# Editing a nanobody against a DUF4262 protein

The target was a DUF4262 domain-containing protein from Alphaproteobacteria, or possibly one domain of it.

Target sequence: MTADEYKAALQSILSAHAPGTLERLNAIKHSLPQKARQVKVGVHPGQSEEGFFDIAVHLEGPDLYVLNKTIASHRFLFEVKCVDGQMQPDVPMFDPDEVAFSVNDVIVDTCIEWVESLWQQLGGVGLPAVIFGDEGYGTTDSKPLLP

Starting nanobody: EVQLVESGGGLVQAGDSLRLSCTASGRTSSISATAWFRQAPGKEREFVSVISLSDGRIDYADSVRGRFSISADSAKNTVYLQMNSLKPEDTAVYYCAVTLGKRTYISDFSFRDKHWGQGTQVTVSS

In silico complex, binder last:
């Protein structure tokens, strides 16, 4: 599988999850704590190039521990889990010793594009917002999202 | 693995200061964040302060902001909690906790599995 084929496969899977993700984003938008000052969306690949990742919402403001507990039920916009021995969602998986490209770079770049498109559909959250990937991955460190 | 030892607790008067220490040993290079929690008798353990070694950020619970400060000495594998202007309501067992492995953003700290010390008693008399 090439990097381009992997990106296309991820885009297809992410597109299928977009309606559920928009519902989660709307729930967060309408339940933002009064003390929230900024929303960050993080793309978090696994420690190795195996293909695991999640996309999570982070609130900035005073008392970050308490603040972020308020969104606990909706914080994951997308999450690859092993359920009953099966990957859910069924994303491509790699042997890190044999893969010929940076899986985590493709994850970060693809997910940033996807979240940007969802944010446009959402119309913002009424606060400053950014999307970022974990340091060292992808072609972009962080980007503003529509407030 | 990582072991944590808290020290510096004691009995003090309201308005006094104390400095707590949390010294880590073992695989300390895997520590991504260190925090202080406290638990008063009959209450749930509550967050006090965190320092993330991953993003260099510090945060405090609103109840202690402006009175407490957290700092790190990486050469000693020690994190300190300087507690000023102590009040009777600060009376608790203070626990050190760390997260290990991958990067910890302060915003994620509440969801991460934590490794705990045994605690040190702080008693503030009125």
């Amino acid at each position: 599988m090439t990097a381009d084929e992997y990106k296309a496969a991820l885009q297809s899977i992410l597109s299928a999850h977009a309606p559920g993700t928009l519902e989660r984003l709307n729930a967060i938008k309408h339940s933002l704590p009064q003390k929230a000052r900024q929303v960050k969306v993080g793309v978090h690949p696994g420690q190795s190039e195996e293909g695991f990742f999640d996309i999570a919402v982070h609130l900035e403001g005073p008392d970050l521990y308490v603040l972020n507990k308020t969104i606990a039920s909706h914080r994951f916009l997308f999450e690859v889990k092993c359920v009953d021995g099966q990957m859910q969602p069924d994303v491509p998986m790699f042997d890190p010793d044999e893969v010929a490209f940076s899986v985590n770079d493709v994850i970060v770049d693809t997910c940033i594009e996807w979240v940007e498109s969802l944010w446009q559909q959402l119309g913002g959250v009424g606060l400053p917002a950014v999307i970022f990937g974990d340091e060292g991955y992808g072609t972009t460190d962080s980007k503003p999202l529509l407030p | 693995e990582v072991q944590l030892v808290e020290s510096g607790g004691g009995l003090v008067q309201a308005g006094d200061s104390l400095r707590l220490s949390c010294t880590a040993s073992g695989r300390t290079s895997s520590i991504s964040a260190t925090a202080w929690f406290r638990q008063a008798p009959g209450k749930e353990r509550e967050f006090v302060s965190v320092i993330s070694l991953s993003d260099g950020r510090i945060d405090y619970a609103d109840s202690v902001r402006g009175r407490f400060s957290i700092s790190a000495d990486s050469a000693k594998n020690t994190v300190y909690l300087q507690m000023n202007s102590l009040k009777p309501e600060d009376t608790a067992v203070y626990y050190c906790a760390v997260t290990l492995g991958k990067r910890t953003y302060i915003s994620d700290f509440s969801f991460r599995d934590k490794h705990w010390g045994q605690g040190t008693q702080v008693t503030v008399s009125s």

The target's site combined a helical stretch (Leu64, Tyr65, Asn68, Lys69), strand residues (His44, His58, Glu60, Phe132) and loop residues including Asp63, Arg75 and Asp134. Numbering is sequential along each chain, not by an antibody scheme.

All structures and binding outcomes here were computed, not measured. Each mutant was compared with the reference, the best design up to that point.

## 1. Positions 103 and 114

The first mutant had asparagine in place of Arg103 and valine in place of Lys114, both in the nanobody's CDR3 loop. Arg103 had met target Asp134 and the Glu135 backbone, while Lys114 grazed target Tyr65. The pair greatly impaired predicted binding. No reliable pose emerged, and neither edit could be blamed individually.

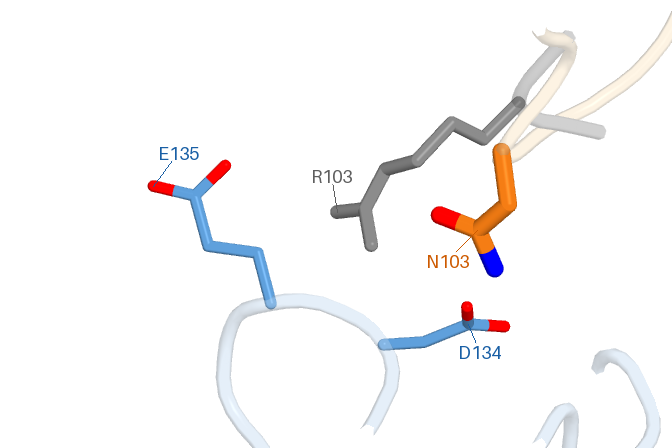
Asparagine in place of Arg103 near target Asp134 and Glu135, with the mutant laid onto the earlier pose (old side chain gray, new orange, target blue). Throughout, dashed lines are the polar contacts of just the one model drawn; some don't hold up in repeat predictions, and the text doesn't count them.

## 2. Position 111

Histidine went in place of CDR3's Phe111, which had rested against target Asn68, Lys69, Ala72 and Arg75. Predicted binding was weaker than the reference's. Histidine touched only Arg75, and its hydrogen bond there apparently could not replace the broader packing of a nonpolar ring.

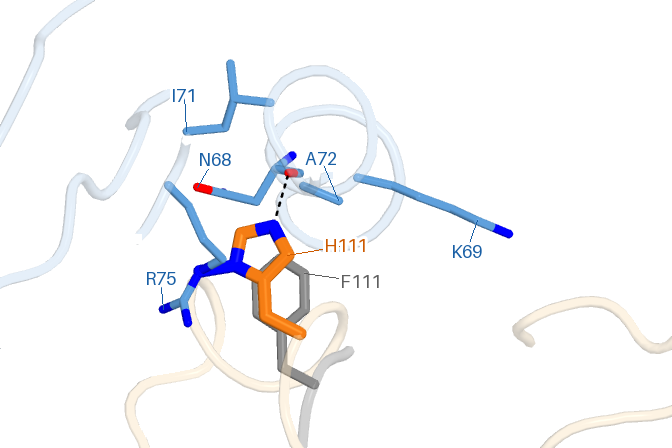
Histidine in place of Phe111, with target Asn68, Lys69, Ala72 and Arg75.

## 3. Positions 105 and 106

This mutant carried lysine in place of Tyr105 and alanine in place of Ile106. These CDR3 neighbours had covered target His44, Phe132 and Leu64, with the tyrosine also hydrogen-bonding to Asp134. The modelled interaction suffered badly. Its pose was uncertain, perhaps because both bulky packing groups went at once.

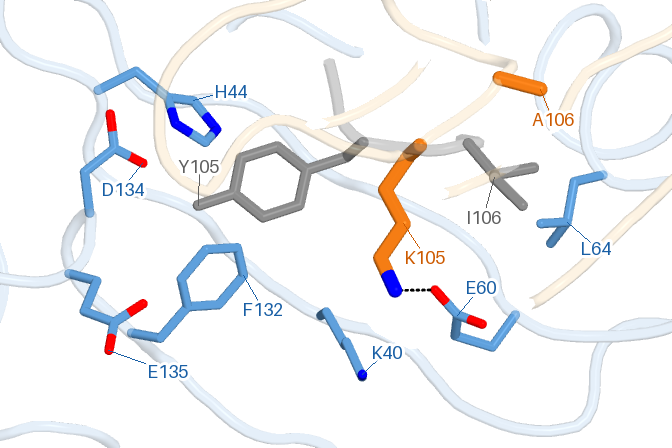
Lysine in place of Tyr105 and alanine in place of Ile106, with target His44, Leu64, Phe132 and Asp134.

## 4. Position 57

In CDR2, leucine went in place of Arg57, which had formed a salt bridge with target Glu60 while lying near the like-charged Lys40. The edit impaired predicted binding. Leucine found no lasting contact, suggesting that the salt bridge outweighed any repulsion.

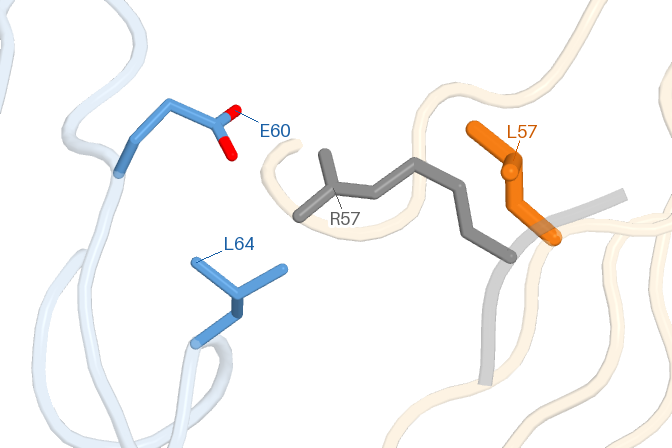
Leucine in place of Arg57, with target Glu60 and Leu64.

## 5. Position 105

Asparagine went in place of Tyr105, the partner of target His44, Phe132 and Asp134. Computed binding strength fell below the reference's. Asparagine only brushed target His58 and Phe132, and was probably too short to fill the space or reach Asp134.

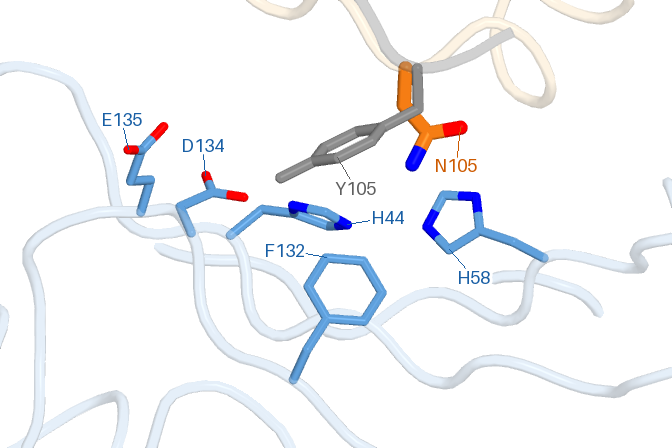
Asparagine in place of Tyr105, with target His44, His58, Phe132 and Asp134.

## 6. Position 109

Proline went in place of CDR3's Phe109, which had leaned on target Tyr65. The predicted interaction suffered severely, leaving no dependable pose. Proline both removes the aromatic ring and restricts the backbone, and either might have mattered.

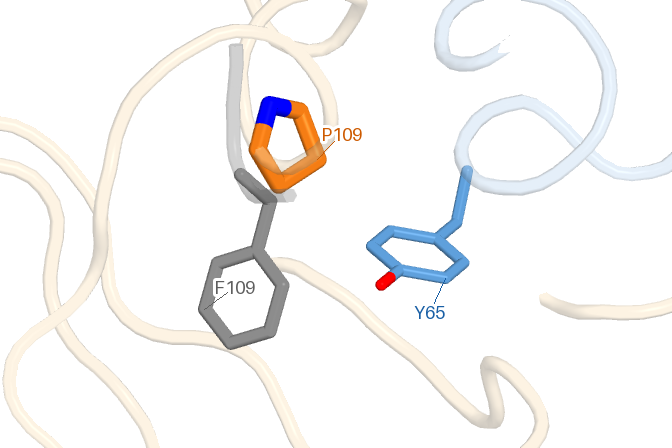
Proline in place of Phe109, with target Tyr65.

## 7. Position 106

Leucine went in place of Ile106, which had sat against target Leu64. The edit improved predicted binding, and this mutant became the reference. Leucine kept the same hydrophobic partner, while the nanobody's Arg57 no longer lay near target Lys40 and Arg103 stopped packing on target Asp134. These changes did not clearly explain the gain.

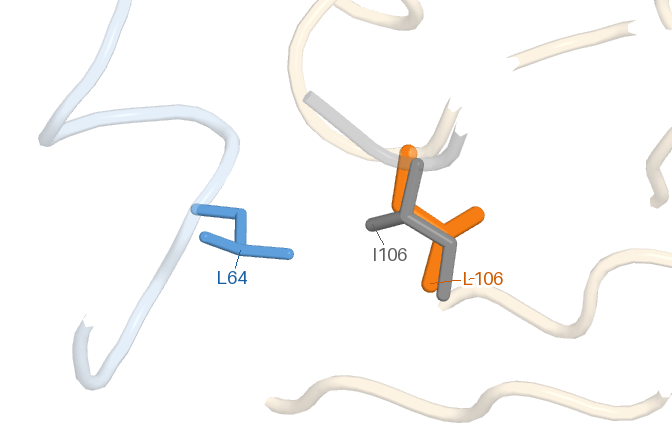
Leucine in place of Ile106, with target Leu64.

## 8. Positions 106 and 109

Isoleucine returned in place of Leu106, alongside tyrosine in place of Phe109. The outgoing residues had touched target Leu64 and Tyr65, respectively. Predicted binding was far weaker than the reference's, with no trustworthy pose. Isoleucine had been compatible with a pose before, so suspicion fell on tyrosine's added hydroxyl, though it was not tested alone.

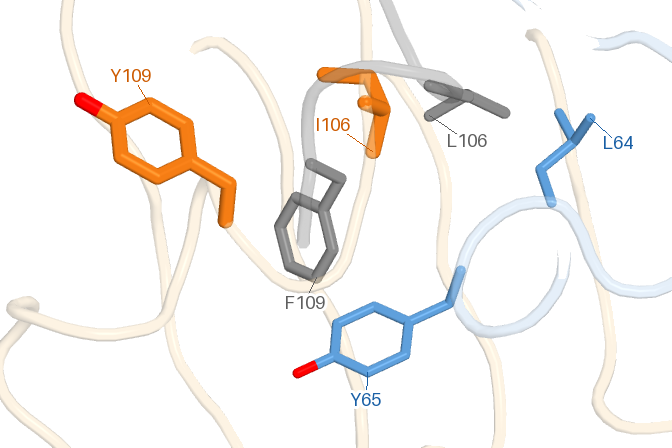
Tyrosine in place of Phe109 and isoleucine in place of Leu106, laid onto the earlier pose, with target Leu64 and Tyr65.

## 9. Positions 52 and 110

This mutant had asparagine in place of CDR2's Ser52, which had no steady target contact, and proline in place of CDR3's Ser110, which had touched target Tyr65 and Lys69. The modelled interaction benefited, and both edits were carried forward. Asn52 stayed clear of the target, while Pro110 kept serine's partners. Proline may have stiffened the loop in a useful shape, but the two edits' effects could not be separated.

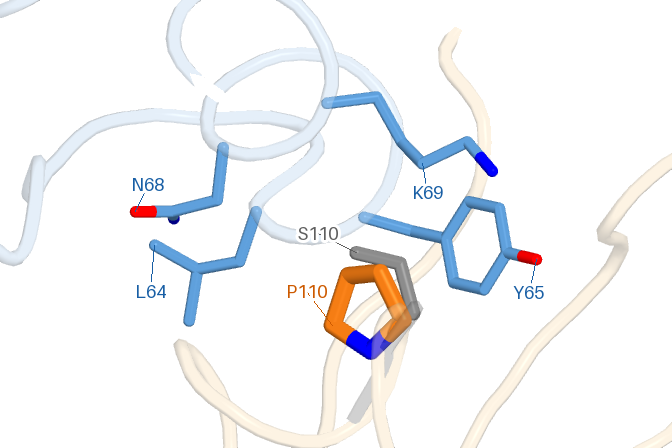
Proline in place of Ser110, with target Tyr65 and Lys69.

## 10. Positions 106 and 108

Tryptophan went in place of Leu106, beside target Leu64, and phenylalanine in place of CDR3's Asp108, which had formed a salt bridge with target Arg75. Together they sharply impaired predicted binding. No convincing pose remained; crowding, the lost charge pair or both could have been responsible.

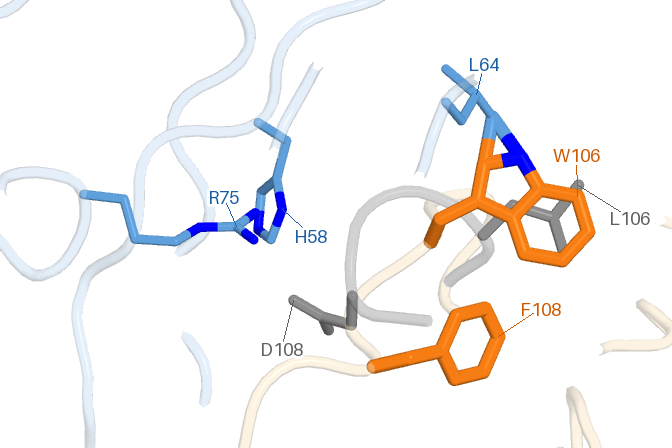
Phenylalanine in place of Asp108 and tryptophan in place of Leu106, with target His58, Leu64 and Arg75.

## 11. Position 105

Arginine went in place of Tyr105, which had packed against target His44 and Phe132 and hydrogen-bonded to Asp134. Predicted binding stayed about level, so the reference kept its tyrosine. Arginine retained His44 and formed a salt bridge with Asp134, which in this background may have offset losing Phe132.

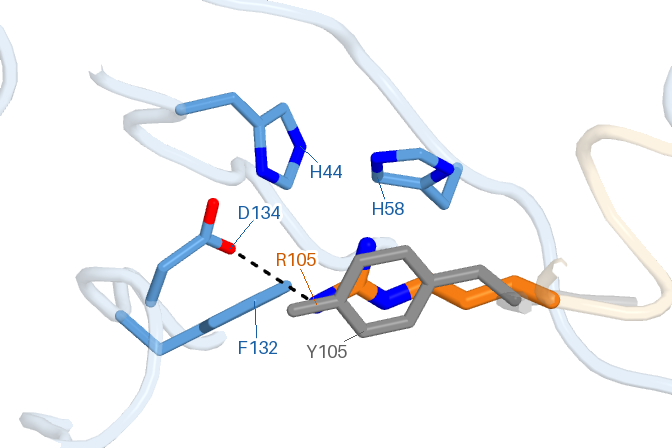
Arginine in place of Tyr105, with target His44, Phe132 and Asp134.

## 12. Positions 108 and 111

Tyrosine went in place of Asp108 and lysine in place of Phe111. Both original residues had engaged target Arg75, and Phe111 also covered Asn68, Lys69 and Ala72. The computed interaction suffered heavily, and the pose became unreliable. Removing a negative charge and adding a positive one plausibly clashed with this basic patch.

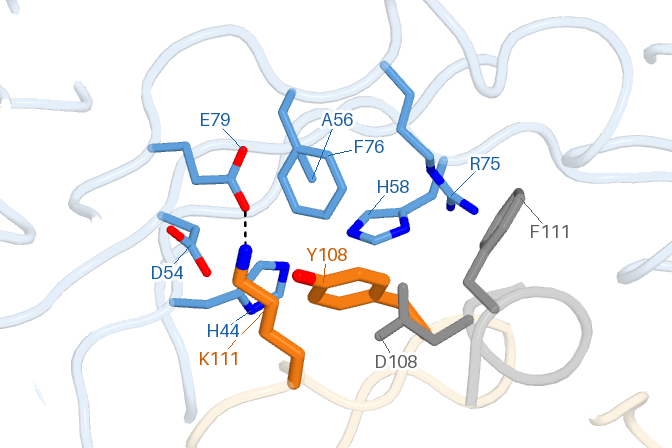
Tyrosine in place of Asp108 and lysine in place of Phe111, with target residues including His58 and Arg75.

## 13. Positions 103 and 110

This mutant had histidine in place of Arg103 and methionine in place of Pro110. By now Arg103 touched target His44 and paired with Asp54, close to the like-charged Arg75; Pro110 met target Tyr65 and Lys69. The edits impaired predicted binding. His103 made no stable contact, and Met110 kept proline's partners, but neighbouring Phe111 lost target Lys69. A looser loop was one possible cause, though neither edit was isolated.

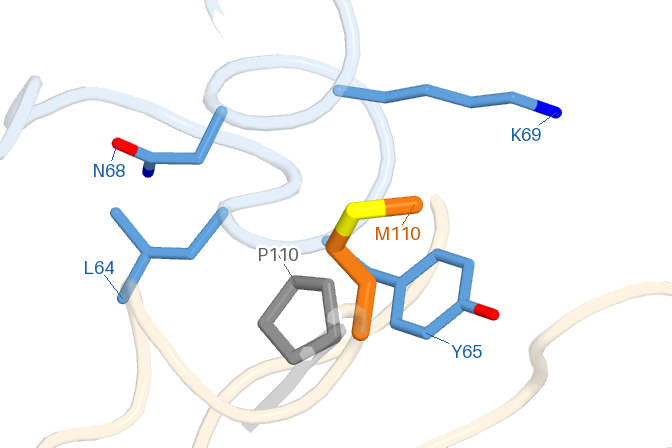
Methionine in place of Pro110, with target Tyr65 and Lys69.

## 14. Positions 103 and 106

Serine went in place of Arg103, which had been near target His44, Asp54 and Arg75, and isoleucine in place of Leu106, against target Leu64. Predicted binding was stronger than the reference's, and both edits were kept. Ile106 still met Leu64, while Ser103 had no steady partner. Relief of repulsion from Arg75 may have helped, but removing Arg103 had also accompanied two earlier losses, so the contacts left the gain unexplained.

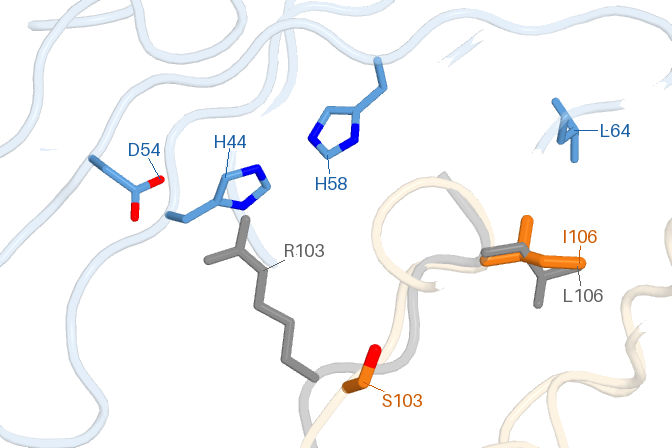
Serine in place of Arg103 and isoleucine in place of Leu106, with target His44, Asp54 and Leu64.

## 15. Position 105

Arginine was tried again in place of Tyr105, which still contacted target His44, Phe132 and Asp134. The predicted interaction suffered greatly, with no credible pose. The same edit had been neutral alongside Arg103 and Leu106, so tolerance for it apparently depended on the neighbouring residues.

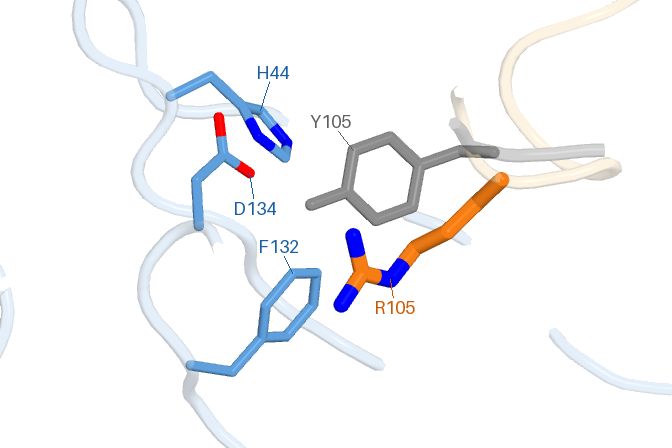
Arginine in place of Tyr105, with target His44, Phe132 and Asp134.

## 16. Positions 57 and 59

In CDR2, tyrosine went in place of Arg57 and histidine in place of Asp59. Arg57 had paired with target Glu60; Asp59, despite lying against target Asp63, had hydrogen-bonded to the backbone of target Leu64 and Tyr65. The edits greatly impaired predicted binding. The pose shifted and neither new residue held a contact, suggesting that these polar links had helped position the nanobody.

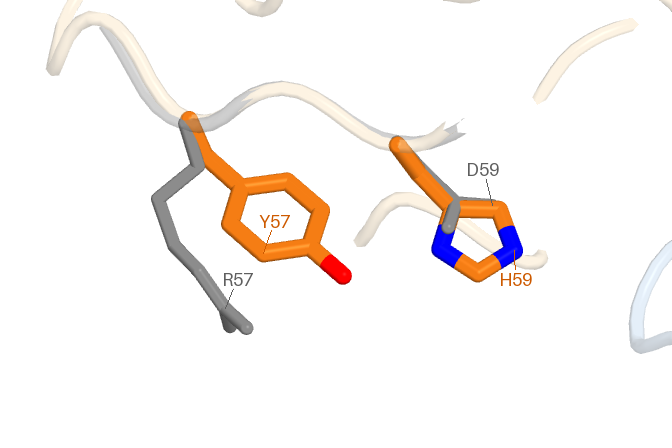
Histidine in place of Asp59 and tyrosine in place of Arg57, with the old nanobody laid onto the new pose and no target residue close enough to draw.

## What this target wants from a binder

Mutant 14 was the best overall, with a confidently modelled interface and far better predicted binding than the start. It carried asparagine in place of Ser52, serine in place of Arg103 and proline in place of Ser110.

Final nanobody: EVQLVESGGGLVQAGDSLRLSCTASGRTSSISATAWFRQAPGKEREFVSVINLSDGRIDYADSVRGRFSISADSAKNTVYLQMNSLKPEDTAVYYCAVTLGKSTYISDFPFRDKHWGQGTQVTVSS

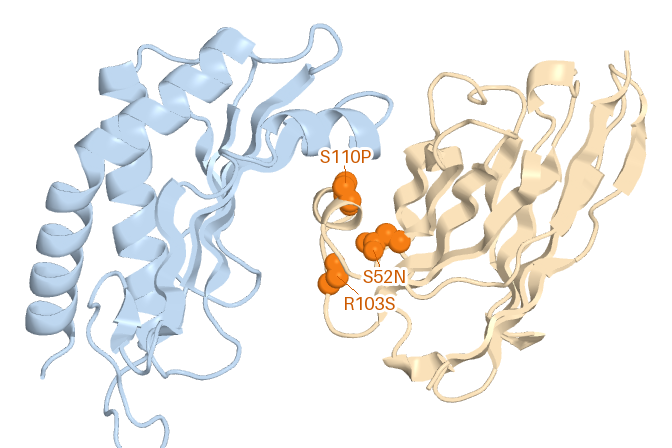
The final complex, with the target pale blue, the nanobody pale orange and side chains that differ from the start as orange spheres.

The predictions favored hydrophobic cover for the target's helical patch. Nanobody Phe109 and Pro110 met Tyr65, as did the unedited framework residues Phe37 and Phe47. Isoleucine or leucine at 106 suited target Leu64, and Phe111 spanned target Asn68 to Arg75. Tyrosine was the most dependable choice at 105, reaching target His44, Phe132 and Asp134.

They also favored complementary polar groups: Arg57 for target Glu60, Asp108 for target Arg75 and Asp59 for the target backbone, although the two aspartates were only changed alongside other edits. Position 103 needed no direct contact in the best design.

The predictions argued against replacing Phe109 or Phe111, shortening residue 105, giving up those charge pairs, or assuming that an edit tolerated in one background would suit another.